The target was the preprotein translocase subunit SecB, or possibly one domain of it, from an unclassified member of Candidatus Altiarchaeales. Its binding site comprised a strand, a neighbouring helix and nearby loops.

Target sequence: MPVINVRITNINGNRNEKAKIKDNIEIKSNFRIVSTKMEKDNSGENLLRVNFSFDVQYNPSVGDIELKGYLLYKSPDLNKLVKESDDKITLEPDIIKEISTVILRESLLESSMIARKLRLPVPIRLPEITAKFQATEFAKAS

Starting minibinder, 83 residues: MNLALFAIDFHAELGEPELKSSLKFEGSKINALFEVKKAYLKVIYDKKTNTLKLLKIYAKDKKIKKKIKKIYKKYKKEVKKEQ

Backbone model:
Amino acid sequence: MPVINVRITNINGNRNEKAKIKDNIEIKSNFRIVSTKMEKDNSGENLLRVNFSFDVQYNPSVGDIELKGYLLYKSPDLNKLVKESDDKITLEPDIIKEISTVILRESLLESSMIARKLRLPVPIRLPEITAKFQATEFAKAS
Amino acid sequence: MNLALFAIDFHAELGEPELKSSLKFEGSKINALFEVKKAYLKVIYDKKTNTLKLLKIYAKDKKIKKKIKKIYKKYKKEVKKEQ
């Protein structure tokens, strides 16, 4: 079973106090895997570091949210999932899928908390079913 | 209708390192665009009628286009179950 740790390292949020949220607001978001690096933990075992960014723009000129962070991925099969050459790292599709899903869930949770503090709409709407059972809970281990 | 899960499923099935989304709110309707490098998906979700409509699927690769159609059909079925 892989071990996955996500760390948010930078949070920036802005609200234009003079802007009013209108019925026709546009929420644009962008998730990116920025870079990857093979690292060693304190025990000397290999792990994959994945740097990411998630940003949201509330148009026109209502506000914005920016998150930056990294994910650490450790698995006994890491050598089979990751190929490293002189200037690039190639990831198997299944590891990209797993990593990106975890990062997106964490980014949506954090950006929703920031959006609430700034009185901005959430970047991607939470489930309507969740409204009946309270907000969706993202467990630390997920 | 869970648009966040829809965007995650769209991204996850395509395995791209970048996902862009745009949600335009027009009364009770949400115009949603989900985009990766190789493909995009446009839908309209109407909160008042709880309906989901497909506007456009773009992908050069036929296998990718089929995956996107399957994802859309999944969420179309979820909307029908909630009615």

All structures and all effects on binding were computed, with nothing measured experimentally. In the starting model, the binder's first strand and the loop before it formed backbone hydrogen bonds along the target from I25 to I33. Its first helix lay against target residues including F31, L104 and I124. Each mutant was made from, and compared with, the best design so far, called the baseline. Mutations always refer to the binder.

A7M changed a first-helix alanine that had no lasting contact with the target. Predicted engagement of the target intensified. The methionine rested against target L104, L108 and I124, probably because its long nonpolar side chain reached a hydrophobic patch that alanine could not. This mutant became the baseline.

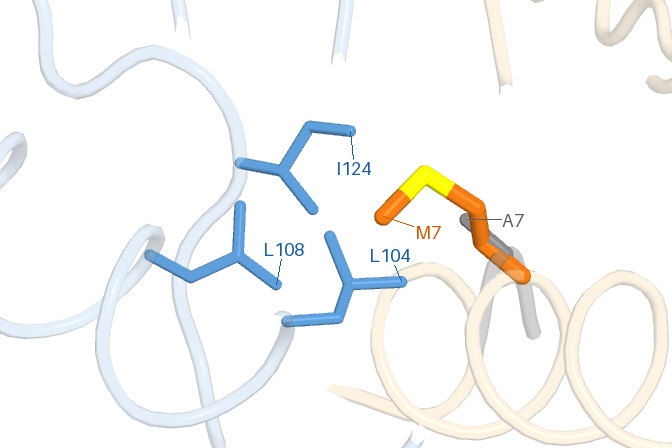
A7M beside target L104, L108 and I124, with the old side chain gray, the new one orange and target residues blue. Throughout, dashed lines are the polar contacts of just the one model drawn; the description keeps to bonds found in a majority of the models.

I8L and A12E came together in the same helix, where I8 touched target L104 and L108, and A12 grazed target K97 and T101. The computed strength of binding shrank sharply, and both were dropped. No reliable bound arrangement emerged. Leucine's different branching may have disturbed the packing, but the pair did not reveal which mutation was responsible.

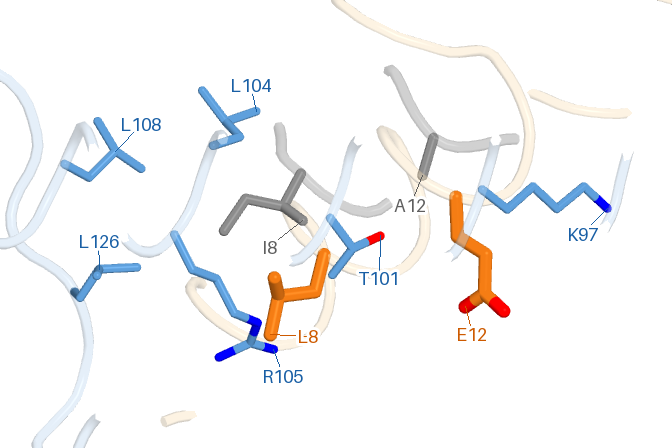
I8L and A12E, overlaid on the baseline pose, with target K97, T101, L104, R105, L108 and L126.

F34I altered a second-strand phenylalanine that only brushed target I124. Against the baseline, the mutant was predicted to be far worse and was discarded. Isoleucine made no persistent target contact, although binder A12 now met target K97. These small shifts hardly explained the loss; perhaps the ring supported the binder's own fold.

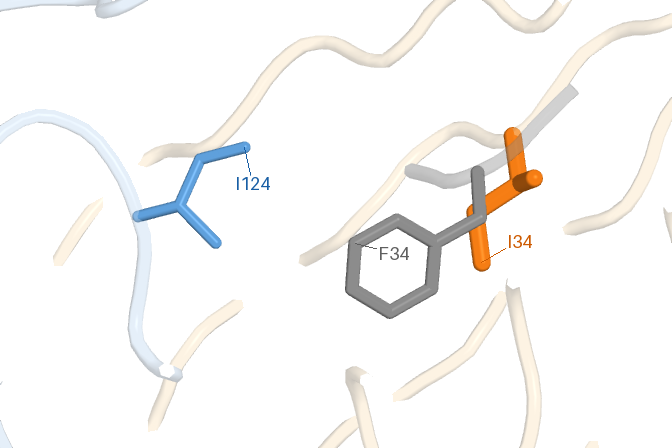
F34I with target I124.

K24H replaced a first-strand lysine that lay against target E26. Modelled engagement persisted essentially unchanged, and the baseline kept its lysine. Histidine still touched target E26 and added a hydrogen bond to the backbone of target N24, while binder F25 regained a backbone bond to target I25. Extra hydrogen bonds here apparently brought little net benefit.

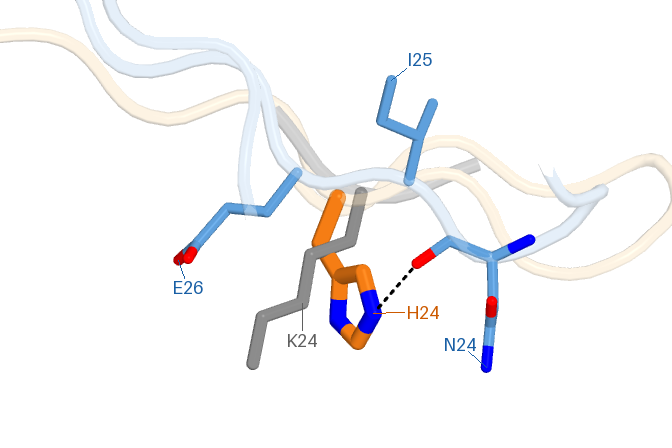
K24H with target N24, I25 and E26.

L23H changed the adjacent leucine, which paired its backbone with target I27 and leaned its side chain on target I124. Predicted binding strength fell steeply, so leucine stayed. The mutant could not be placed on the target with confidence. A polar ring was probably a poor partner for that hydrophobic spot.

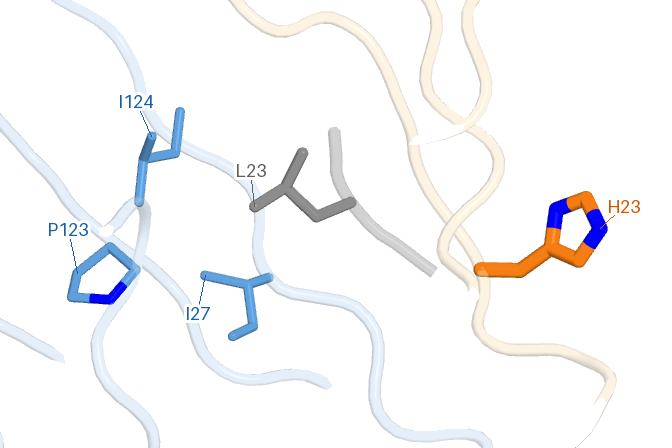
L23H, overlaid on the baseline pose, with target I27, P123 and I124.

S21R replaced a first-strand serine that held target S29 through backbone pairing and a further hydrogen bond. The prediction was far worse than for the baseline, and serine was retained. No dependable complex was found. Arginine may have been too bulky for a place where a small hydroxyl group could bond at close range.

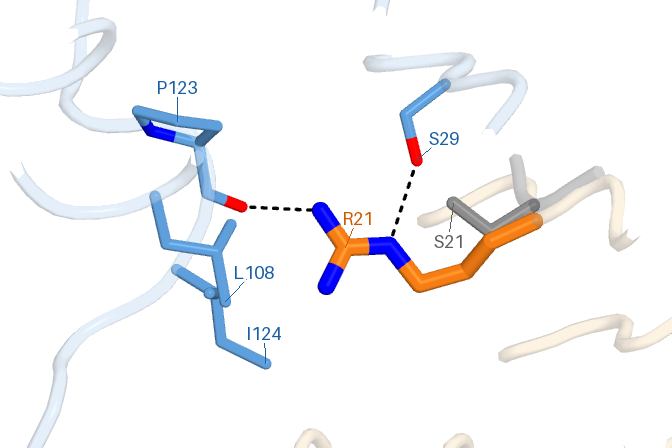
S21R with target S29, L108, P123 and I124.

F34L returned to the second-strand phenylalanine and its faint contact with target I124. Computed engagement waned greatly, and the mutation was set aside. The binder's placement became uncertain. Neither leucine nor isoleucine had substituted for the ring, suggesting that its size or shape mattered beyond hydrophobicity alone.

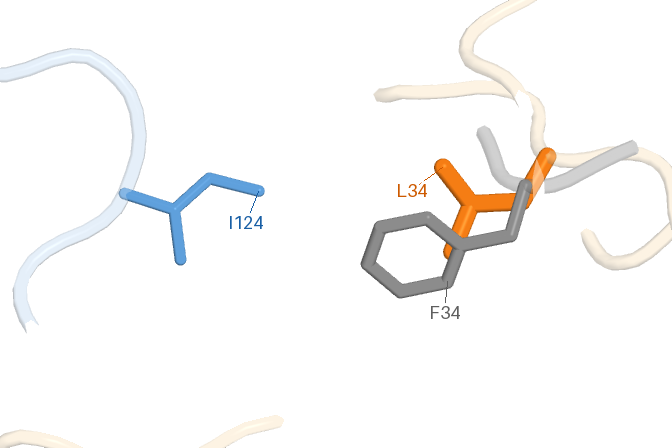
F34L, overlaid on the baseline pose, with target I124.

M1D and L5I altered the binder's N-terminal end, where loop residue M1 touched target R125 and helix residue L5 touched target P127. Expected binding strength dropped heavily, and neither was kept. The model offered no trustworthy pose. Aspartate could in principle have paired with the arginine, but losing methionine's packing, adding a β-branched residue to the helix, or both, may have cost more.

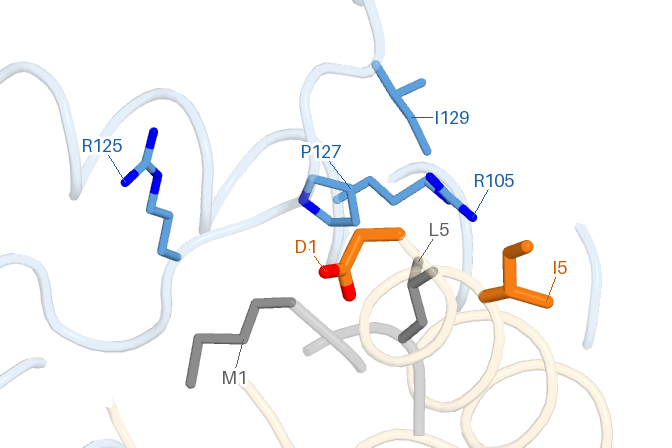
M1D and L5I, overlaid on the baseline pose, with target R105, R125, P127 and I129.

H11L changed a first-helix histidine that sat against target F31 and L104. The mutant was predicted to bind better than the baseline and replaced it, carrying A7M along. Leucine kept both contacts and added target S100, while elsewhere binder N2 gained a hydrogen bond to the backbone of target R125. A nonpolar side chain of this shape probably fitted the largely hydrophobic pocket better.

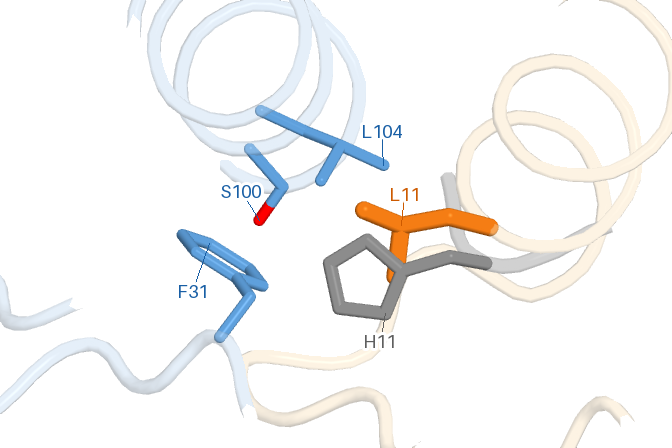
H11L with target F31, S100 and L104.

K20L replaced a first-strand lysine resting on target N30. Predicted engagement waned, so lysine remained. Leucine still met target N30, but despite gains elsewhere, binder N2 lost target P127, and binder L3 and A4 lost target I124. The local contact did not explain the result; the start of the helix may have shifted.

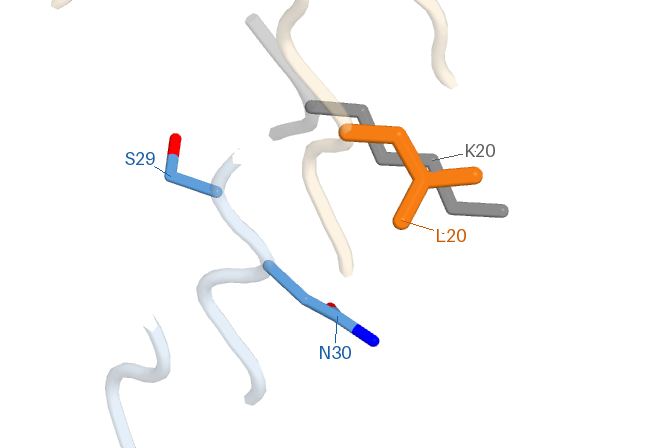
K20L with target S29 and N30.

A12G and A32G changed a first-helix alanine that skimmed target K97 and T101 and a second-strand alanine with no regular target contact. The modelled strength of binding shrank, and both alanines stayed. Contacts at the two positions were unchanged, though binder L3 lost target I124. Glycine's flexibility may have loosened the helix, the strand or both.

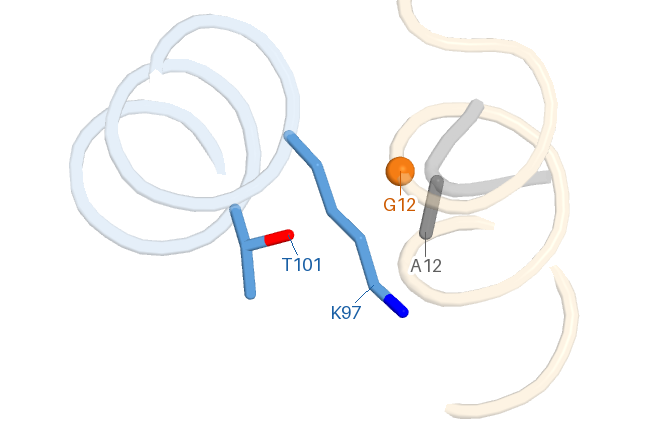
A12G with target K97 and T101.

L11I altered the helix leucine nestled among target F31, S100 and L104. It came out worse than the baseline in the prediction and was dropped. Isoleucine kept only target F31, and binder N2 and L3 also lost contacts. Branching closer to the backbone probably kept the side chain from spanning the pocket.

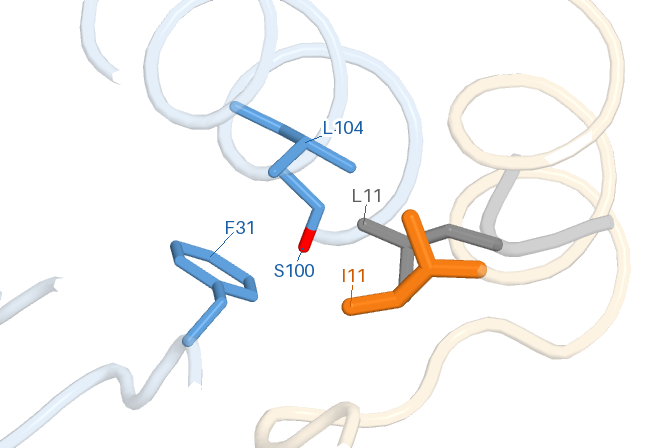
L11I with target F31, S100 and L104.

A12E was next combined with F25Y. Binder A12 lightly touched target K97 and T101, while F25, in the first strand, paired its backbone with target I25 and lay against target I25 and I27. Computed engagement intensified, and both mutations entered the baseline. The new residues kept the same contacts, and binder L19 gained one with target L104, which left the cause unclear and neither mutation with individual credit. Since glutamate was tolerated here, I8L became the likelier culprit in the earlier pair, although the background had changed.

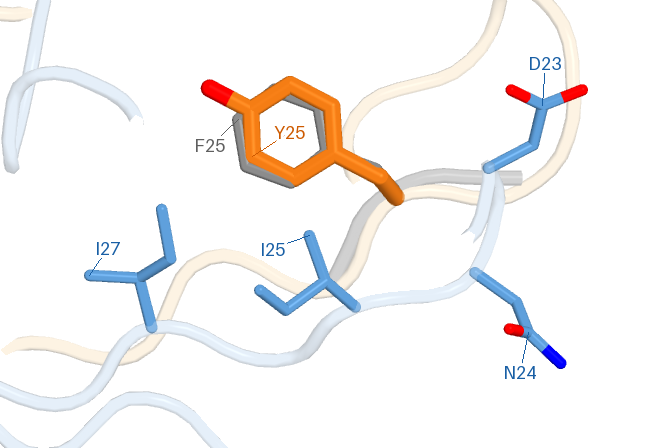
F25Y with target D23, N24, I25 and I27.

L19G and L23F changed two first-strand leucines, which touched target L104 and I124 respectively. Predicted binding strength declined, and the leucines were kept. Backbone bonds to target F31 and I27 survived, but both side-chain contacts vanished. Glycine had nothing to pack with, and phenylalanine may have fitted poorly. New contacts elsewhere, including a salt bridge from binder E12 to target R105, apparently did not compensate.

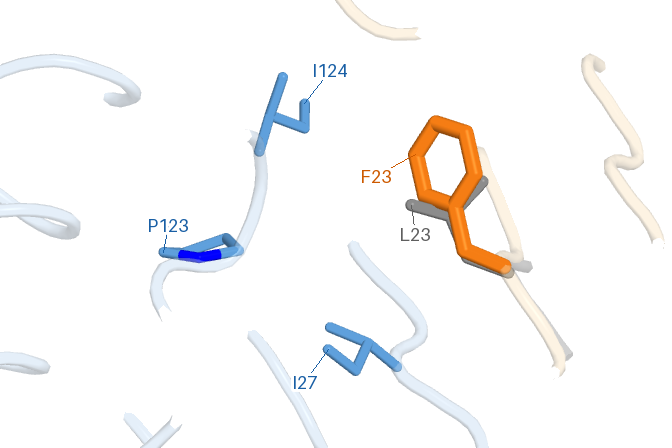
L23F with target I27, P123 and I124.

S22D replaced a first-strand serine hydrogen-bonded to target E26. Relative to the baseline, modelled binding was far worse, and the mutant was discarded. It had no convincing bound position. Repulsion between the new aspartate and the target's glutamate was a plausible cause.

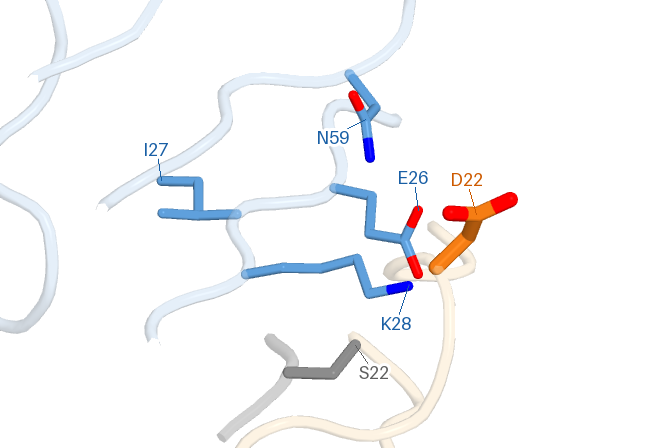
S22D, overlaid on the baseline pose, with target E26, I27, K28 and N59.

L11F revisited the helix leucine contacting target F31, S100 and L104. Expected engagement waned, and leucine stayed. Phenylalanine touched the same residues, but binder M7 and I8 both lost target L104. The larger ring probably held its neighbours away from the target helix.

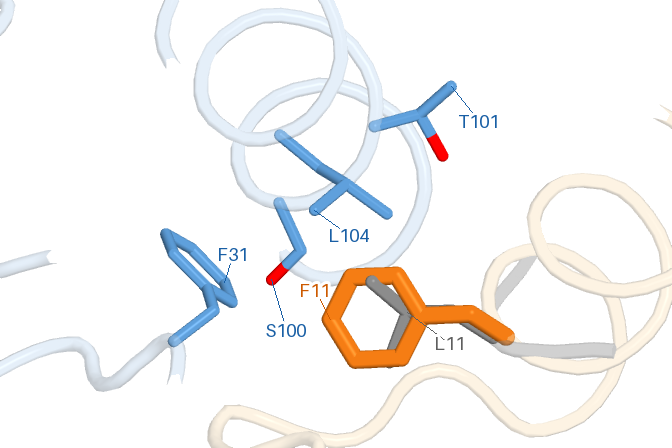
L11F with target F31, S100, T101 and L104.

The best design overall carried A7M, H11L, A12E and F25Y. It was predicted to bind far better than the starting design, with a confidently modelled interface.

Final sequence: MNLALFMIDFLEELGEPELKSSLKYEGSKINALFEVKKAYLKVIYDKKTNTLKLLKIYAKDKKIKKKIKKIYKKYKKEVKKEQ

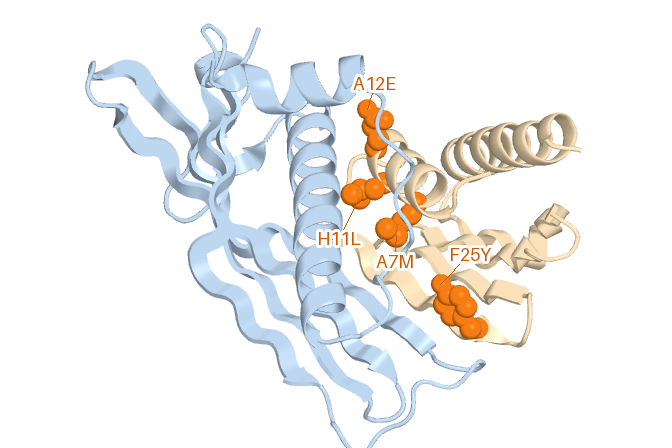
The whole final complex, with the target pale blue, the binder pale orange and side chains that differ from the start as orange spheres.

The predictions favored a binder that paired a strand with target I25 to I33 and laid a nonpolar helix face over target F31, L104, L108 and I124. On the binder's helix, they favored methionine's reach at position 7, probably isoleucine at 8, and leucine at 11 over histidine, isoleucine or phenylalanine. Along its strand, they favored small hydrogen-bonding serines at 21 and 22, lysine over leucine at 20, and leucine at 23 and probably 19. Binder E12 and Y25 were favored as a pair, and F34 was worth keeping despite its slight contact.

The predictions argued against arginine at binder position 21, an acid at 22 beside target E26, a polar ring at 23, and leucine or isoleucine at 34. They also disfavored the paired glycines at 12 and 32 and the combination of M1D with L5I.